# Nanobody variants against an oak S-protein homolog

The target is an S-protein homolog from Quercus rubra.

Target sequence: MRPFNRLASMLLLSVIATCEALNITPPEVRITIINDLLNPMPIIVHCSSPAKDFGAFAIPKLGKLPFSFQPIPLLSEDVNCSVEWTGQTHNFDFYIYKRDKDRGSICCSWTVREDGPCVQVDQFGSTCYTWT

Starting nanobody, numbered sequentially along the chain: QVQLQESGGGLVQAGDSLRLSCTTSGSTDDIFEYGWFRQAPGEEREFGASIYEGGYTNYADSVKGRFTISRDNAKNTVYLQMNSLKAEDTAVYYCAAAELAGPNDAEYYDYWGQGTQVTVSS

Folding the sequences together gives this model.
Amino acid sequence: MRPFNRLASMLLLSVIATCEALNITPPEVRITIINDLLNPMPIIVHCSSPAKDFGAFAIPKLGKLPFSFQPIPLLSEDVNCSVEWTGQTHNFDFYIYKRDKDRGSICCSWTVREDGPCVQVDQFGSTCYTWT
Amino acid sequence: QVQLQESGGGLVQAGDSLRLSCTTSGSTDDIFEYGWFRQAPGEEREFGASIYEGGYTNYADSVKGRFTISRDNAKNTVYLQMNSLKAEDTAVYYCAAAELAGPNDAEYYDYWGQGTQVTVSS
């Protein structure tokens, strides 16, 4: 057990309390994860950030998991997720502040396939990643 | 933009069954999850059950095995079947809807019905 996780959690709580005391409202980011596995089976998605556990949800083929959060820019907040289906367990960060901050508040719509997730970058294209 | 109306509450005896209905209207295509909450006098709203995309469900431990949530999309209605009722189940029952996924807490639900009273006498 390393003390780094406890120190990081305490620092995060202190920054959140400071923003609330100064009445600063970070922008909201909406994320949608869509099950587009080629083999049509449900996926179980469990996402969290340092500040919030979003819960675990089972999502059928072509189903959607929509959620939102308010990233704090100084904290470099990421949304870490596990994605599971029969016989498979994968991880991916569906939000990384440095990667995603310039996509706007309508970011991000992700489609999940066996080889990894893809995010739509504009009306004509997407960027695909491998599982981490 | 979503309206919820509960019905089916009433006075019953311990051990009885009761079925609550929640009629939904408006922009229901935007809803990810429906839930039933309850509030006893002097207490906060307590999560009971939820149903979300694909027909998946969650239950509080206090009602698991006794209560069943279901949805009939053709009738735009969410049901709560309550079996083996106890005096502790006495509360106002609320139907709720959320556009986004989240924890099983009242603050994550966007739309609420007016509530229906369930009273279980011993």
């Amino acid at each position: 057990m390393r003390p780094f996780n406890r120190l990081a959690s305490m620092l995060l709580l202190s920054v959140i309390a400071t923003c609330e005391a100064l009445n600063i409202t970070p922008p909201e980011v909406r994320i949608t994860i869509i099950n587009d596995l080629l083999n049509p089976m449900p996926i179980i998605v469990h996402c969290s950030s340092p500040a919030k556990d979003f819960g675990a949800f089972a999502i059928p083929k072509l189903g959607k998991l929509p959620f939102s959060f308010q990233p704090i820019p100084l904290l470099s907040e990421d949304v870490n997720c596990s994605v599971e289906w029969t016989g498979q367990t994968h991880n991916f960060d569906f939000y990384i502040y440095k990667r995603d901050k310039d996509r706007g508040s309508i970011c991000c719509s992700w489609t999940v396939r066996e080889d990894g997730p893809c995010v739509q970058v504009d009306q004509f294209g997407s960027t695909c990643y491998t599982w981490t | 933009q979503v309206q919820l109306q509960e019905s089916g509450g009433g006075l019953v005896q311990a051990g009885d069954s009761l079925r609550l209905s929640c009629t939904t209207s408006g922009s229901t295509d935007d809803i990810f999850e429906y839930g039933w909450f309850r509030q006893a006098p002097g207490e906060e709203r307590e999560f009971g059950a939820s149903i979300y995309e694909g027909g998946y469900t969650n239950y509080a431990d206090s009602v698991k095995g006794r209560f069943t949530i279901s949805r009939d999309n053709a009738k735009n209605t969410v049901y709560l079947q309550m079996n083996s009722l106890k005096a502790e189940d006495t509360a106002v029952y609320y139907c709720a809807a959320a556009e986004l996924a989240g924890p099983n807490d009242a603050e994550y639900y966007d739309y609420w019905g007016q509530g229906t009273q369930v009273t279980v006498s011993s």

All structures and effects on binding are computed estimates, and none has been tested experimentally.

## Tyr52Phe/Glu53Asn/Leu100Ala

This variant has much weaker predicted binding than the starting design, its parent. In the parent's CDR2, Tyr52 rests against target Phe57 and hydrogen-bonds to the Ala58 backbone, while Glu53 bonds to the Lys64 backbone. Leu100 in CDR3 lies against target Arg30, Pro66 and Phe67. The mutations remove a hydroxyl, a charge and some hydrophobic bulk together, and no reliable pose emerges.

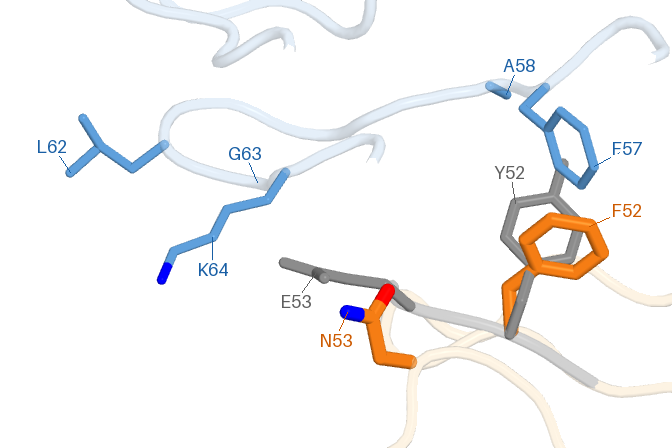
Tyr52Phe and Glu53Asn, overlaid on the parent's pose near target Phe57, Ala58 and Lys64, with old side chains gray, new ones orange and target residues blue. Each close-up shows one of several predicted models, with close polar atoms joined by dashes; the text goes by what most predictions agree on, which may be fewer bonds.

## Tyr56Glu

Predicted binding is far weaker with Tyr56Glu. The parent's CDR2 tyrosine sits against target Ala58, whereas the variant cannot be placed with confidence. A carboxylate is probably a poor substitute for a ring on this nonpolar surface.

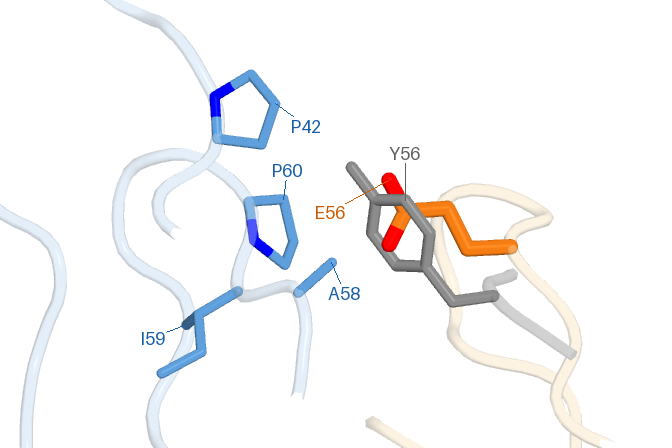
Tyr56Glu beside target Pro42, Ala58 and Pro60.

## Tyr52Asp/Leu100Arg/Ala101Ser

These mutations leave predicted binding much weaker, with no dependable pose. Ala101 in the parent's CDR3 touches target Phe57 and makes a backbone-to-backbone hydrogen bond with Pro66. All the replacements bring polarity to largely hydrophobic contacts, and Arg100 could also be repelled by target Arg30, but their effects cannot be separated.

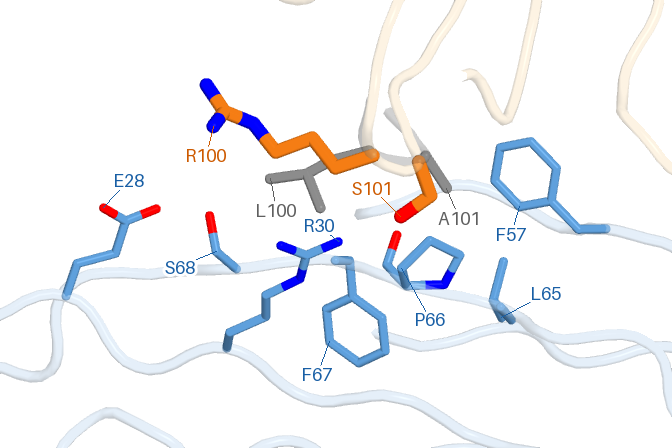
Ala101Ser and Leu100Arg, overlaid on the parent's pose near target Arg30, Phe57 and Pro66.

## Ala101Phe

With Ala101Phe, predicted binding is far weaker and the pose becomes uncertain. The backbone bond to target Pro66 holds the parent's alanine close to the surface, so there may be no room for a phenyl ring.

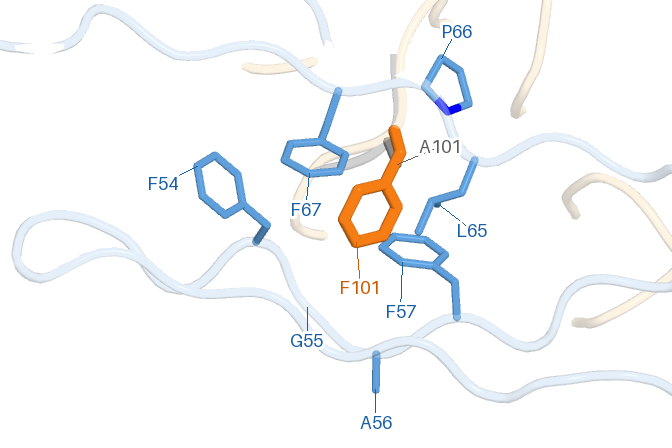
Ala101Phe, overlaid on the parent's pose near target Phe57, Leu65 and Pro66.

## Gly102Leu

Gly102Leu gives weaker predicted binding. The CDR3 glycine grazes target Phe54 and Phe57, and leucine only brushes Phe57, although binder Ala101 gains contact with target Leu65. The added bulk finds little to grip and may restrict a loop conformation that glycine allows.

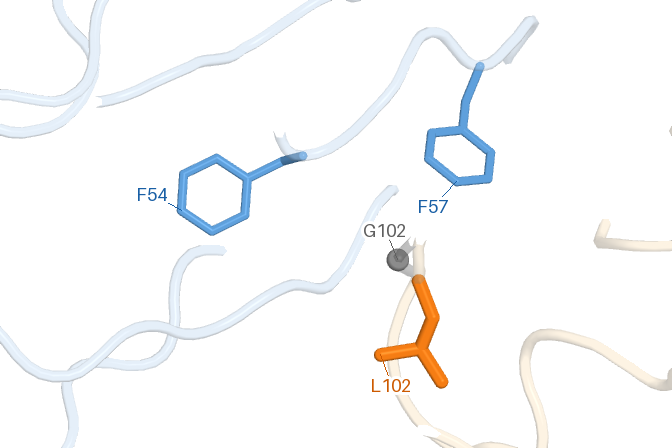
Gly102Leu beside target Phe54 and Phe57.

## Tyr52Phe

On its own, Tyr52Phe makes predicted binding much weaker, and the complex has no trustworthy pose. Phenylalanine keeps the ring that meets target Phe57 but lacks the hydroxyl, which points to the hydrogen bond with the Ala58 backbone as an anchor. This mutation could by itself account for the first variant's result.

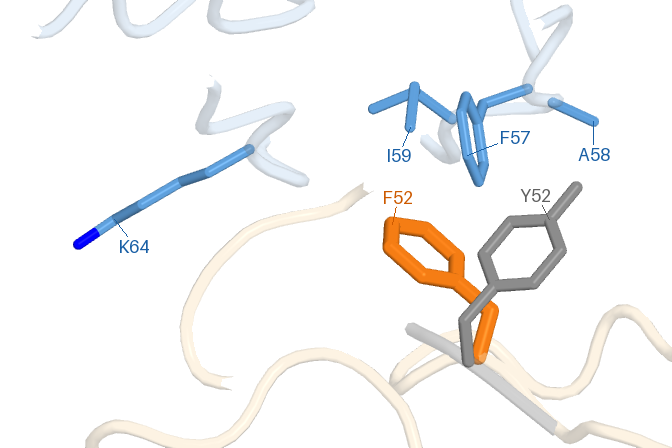
Tyr52Phe, overlaid on the parent's pose near target Phe57 and Ala58.

## Phe32Leu/Tyr52Trp/Ala101Ser

Predicted binding is again far weaker for this combination, and its placement is unresolved. The parent's Phe32, in CDR1, lies against a hydrophobic patch of target Phe57, Ile59, Leu65 and Pro66. Leucine might cover less of it, but the simultaneous changes at binder positions 52 and 101 obscure the cause.

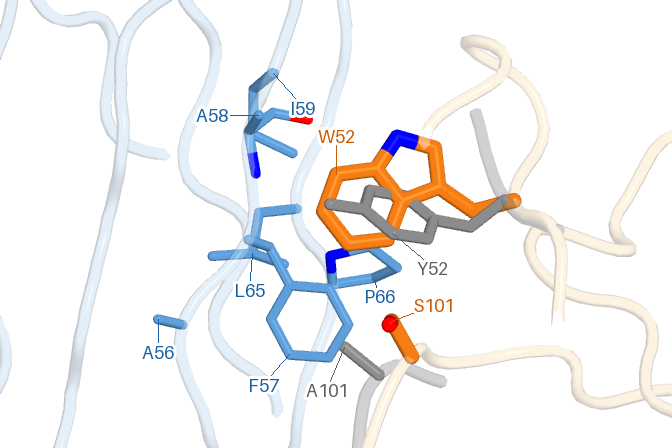
Tyr52Trp and Ala101Ser, overlaid on the parent's pose near target Phe57, Ala58 and Pro66.

## Tyr108His

Tyr108His yields stronger predicted binding and becomes the parent. The CDR3 tyrosine leans on target Lys52, while histidine makes no lasting contact with the target. Elsewhere, binder Ala101 picks up target Leu65. The loop may settle slightly differently, though the contacts do not clearly explain the gain.

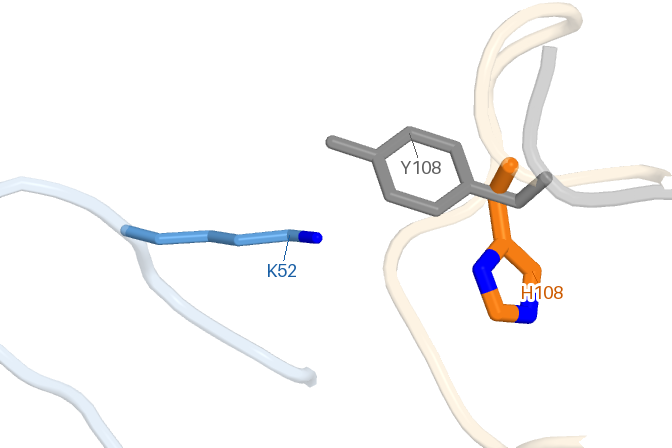
Tyr108His beside target Lys52.

## Tyr52Trp

Against the new parent, Tyr52Trp has much weaker predicted binding and no convincing pose. Tryptophan is aromatic and can donate a hydrogen bond, but it is larger and its donor sits elsewhere. It probably cannot match tyrosine's fit against target Phe57 and the Ala58 backbone.

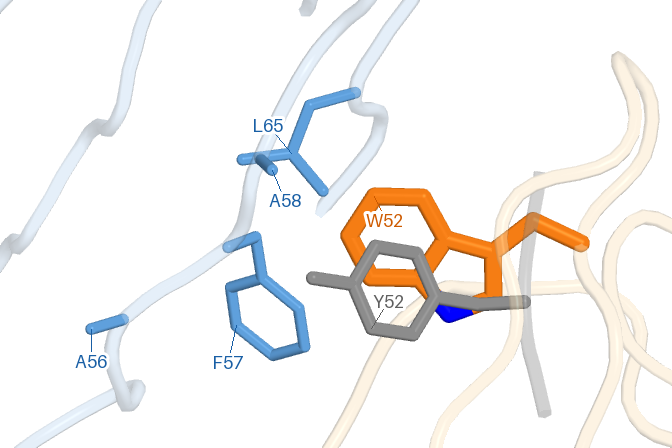
Tyr52Trp beside target Phe57, Ala58 and Leu65.

## Tyr56Ile/Glu99Phe/Ala101Tyr

Together these give far weaker predicted binding, without a reliable pose. In this parent, Tyr56 contacts target Ala58 and Pro60, and CDR3's Glu99 only skims target Pro66. Tyr101 may crowd the surface as Phe101 seems to, but the other mutations could also contribute.

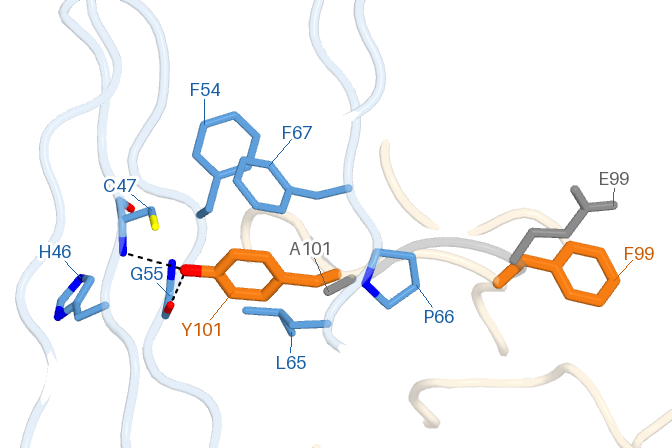
Ala101Tyr and Glu99Phe near target Phe54, Leu65, Pro66 and Phe67.

## Tyr56Leu

Predicted binding is weaker with Tyr56Leu. Leucine keeps the contact with target Ala58 but loses Pro60, which binder Glu53 now touches. The penalty is milder than with glutamate, suggesting that a nonpolar side chain does part of the job and a broad ring does it better.

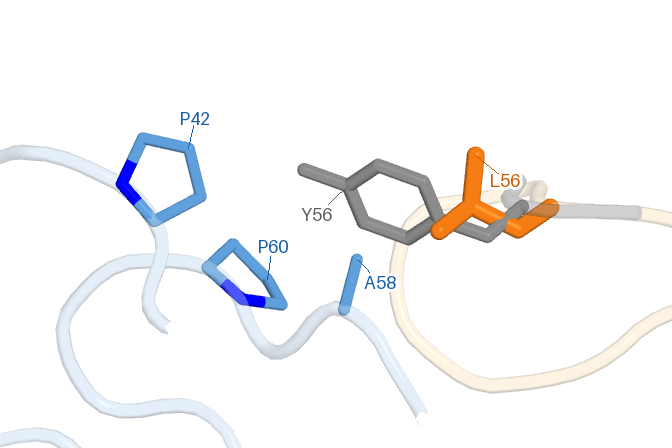
Tyr56Leu beside target Pro42, Ala58 and Pro60.

## Phe32Tyr/Glu53Asp/Leu100Met

This variant shows stronger predicted binding, and all its mutations carry forward with His108 as the new parent. Tyr32 keeps phenylalanine's contacts with target Phe57, Leu65 and Pro66. Met100 retains target Arg30, Pro66 and Phe67 but gives up Ser68, and the shorter Asp53 loses the bond to the target Lys64 backbone.

Meanwhile, binder Glu33 in CDR1 comes against target Phe57, and binder Tyr52 adds side contact with target Ala58. A snugger fit there may outweigh the losses, although no single mutation can be credited.

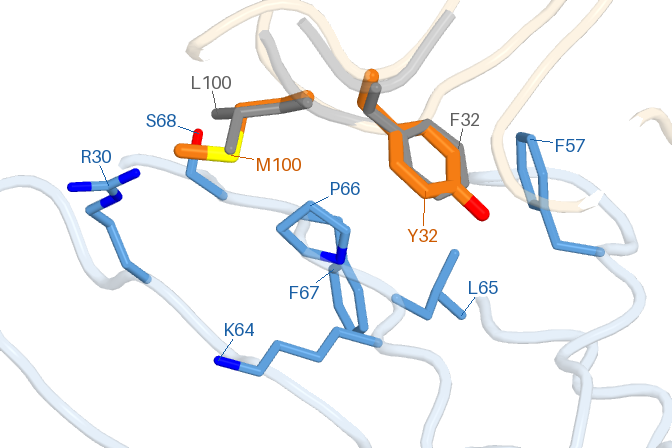
Leu100Met and Phe32Tyr near target Arg30, Phe57, Leu65, Pro66 and Phe67.

## Glu33Asp/Tyr52Thr/Ala101Ser

These changes make predicted binding much weaker and leave the pose undetermined. All the original residues touch target Phe57. Threonine has a hydroxyl but lacks tyrosine's ring and reach, making it a plausible cause, though the shorter Asp33 and more polar Ser101 may also matter.

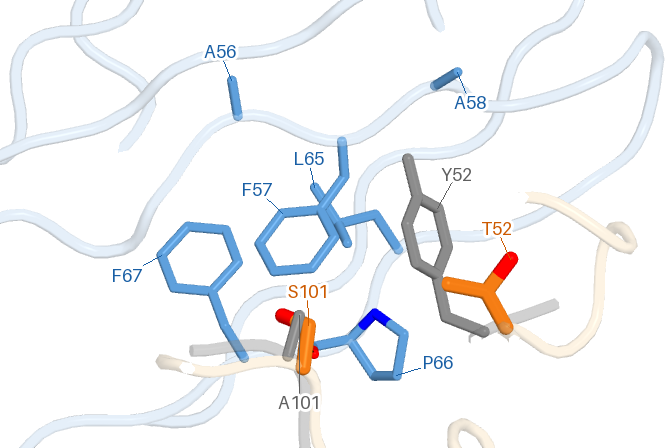
Ala101Ser and Tyr52Thr near target Phe57, Ala58 and Pro66.

## Tyr32Phe/Gly54Leu/Pro103Glu

For this combination, predicted binding is far weaker. Phe32 touches the same target residues as Tyr32, and Leu54 in CDR2 grazes target Pro60 just as glycine does. In CDR3, Pro103 rests on target Phe54, whereas Glu103 loses that contact and brings a negative charge near target Asp53.

Binder Met100 gains target Ser68, but Glu33 leaves target Phe57 and Tyr52 no longer lies snugly against target Ala58. Repulsion and looser packing are both plausible explanations, and neither is isolated.

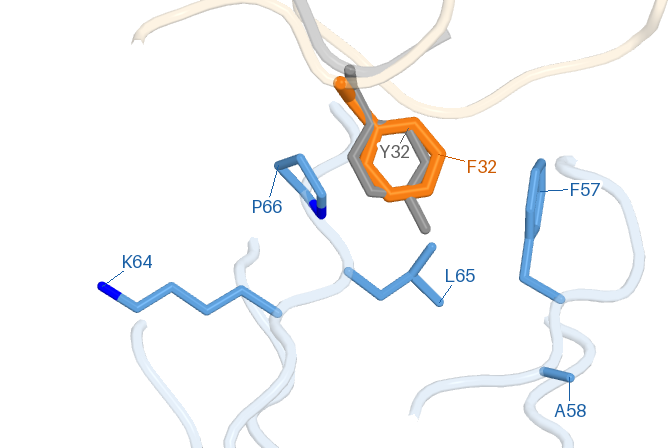
Tyr32Phe beside target Phe57, Leu65 and Pro66.

## Tyr32Lys

Tyr32Lys results in much weaker predicted binding, with no credible placement on the target. It trades a ring for a flexible, charged chain at the patch formed by target Phe57, Leu65 and Pro66. Lost aromatic packing and the cost of burying a charge likely explain this.

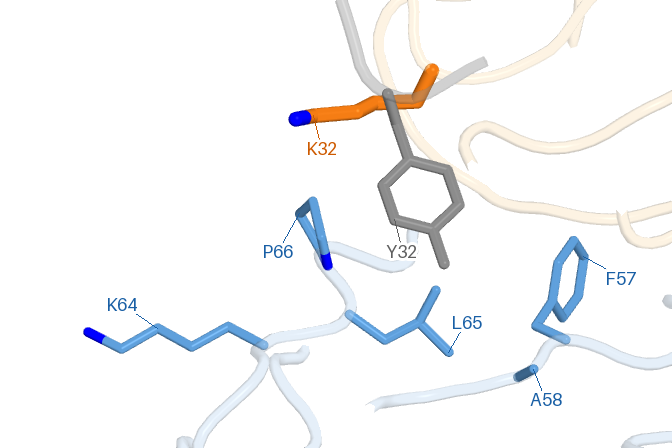
Tyr32Lys beside target Phe57, Lys64, Leu65 and Pro66.

## Met100Asp

Predicted binding is weaker for Met100Asp. Aspartate still touches target Pro66 and Phe67, forms a salt bridge with Arg30 and hydrogen-bonds to Ser68, but it also sits near the target's negatively charged Glu28. That repulsion, with the cost of shedding water and losing methionine's nonpolar surface, may outweigh the new bonds.

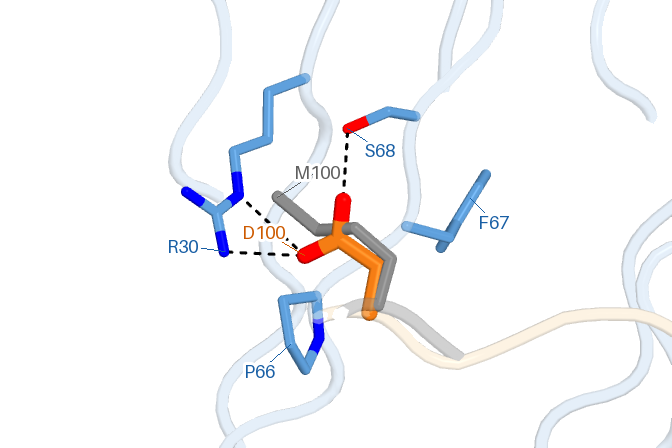
Met100Asp beside target Arg30, Pro66, Phe67 and Ser68.

## What the target wants from a binder

The best design is Phe32Tyr/Glu53Asp/Leu100Met/Tyr108His, with a confidently modeled interface and much stronger predicted binding than the start.

Final sequence: QVQLQESGGGLVQAGDSLRLSCTTSGSTDDIYEYGWFRQAPGEEREFGASIYDGGYTNYADSVKGRFTISRDNAKNTVYLQMNSLKAEDTAVYYCAAAEMAGPNDAEHYDYWGQGTQVTVSS

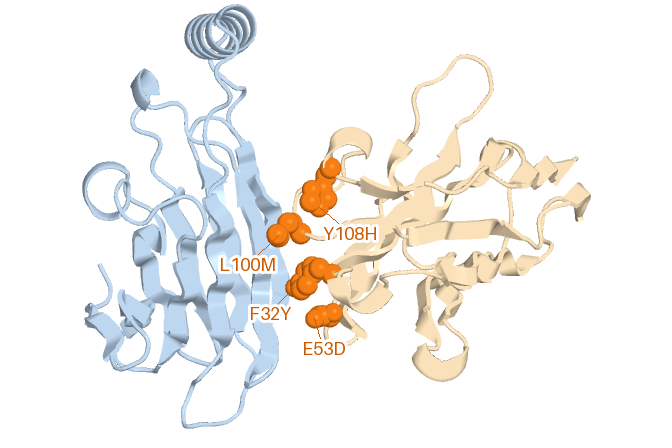
The final complex, with the target pale blue, the binder pale orange and side chains that differ from the start as orange spheres.

The predictions favor a binder that covers the target's hydrophobic strand surface around Phe57, Leu65 and Pro66 and hydrogen-bonds to the nearby backbone. Binder position 52 is best kept as tyrosine, which supplies both a ring against target Phe57 and a bond to Ala58. Position 32 favors an aromatic residue, and Glu33 adds contact with target Phe57. At position 56, tyrosine spans target Ala58 and Pro60 better than leucine does.

In CDR3, the predictions favor a nonpolar chain such as methionine at 100, against target Arg30, Pro66 and Phe67, followed by a small alanine at 101 whose backbone bonds to Pro66. Gly102 is preferred to leucine, and Pro103 covers target Phe54. The contacts of binder positions 53 and 108 with target Lys64 and Lys52 appear dispensable.

The changes to avoid are replacing Tyr52, putting a ring at 101, and adding charge at 32 or 56. An acid at 100 is disfavored despite its salt bridge, and one at 103 is suspect because of target Asp53.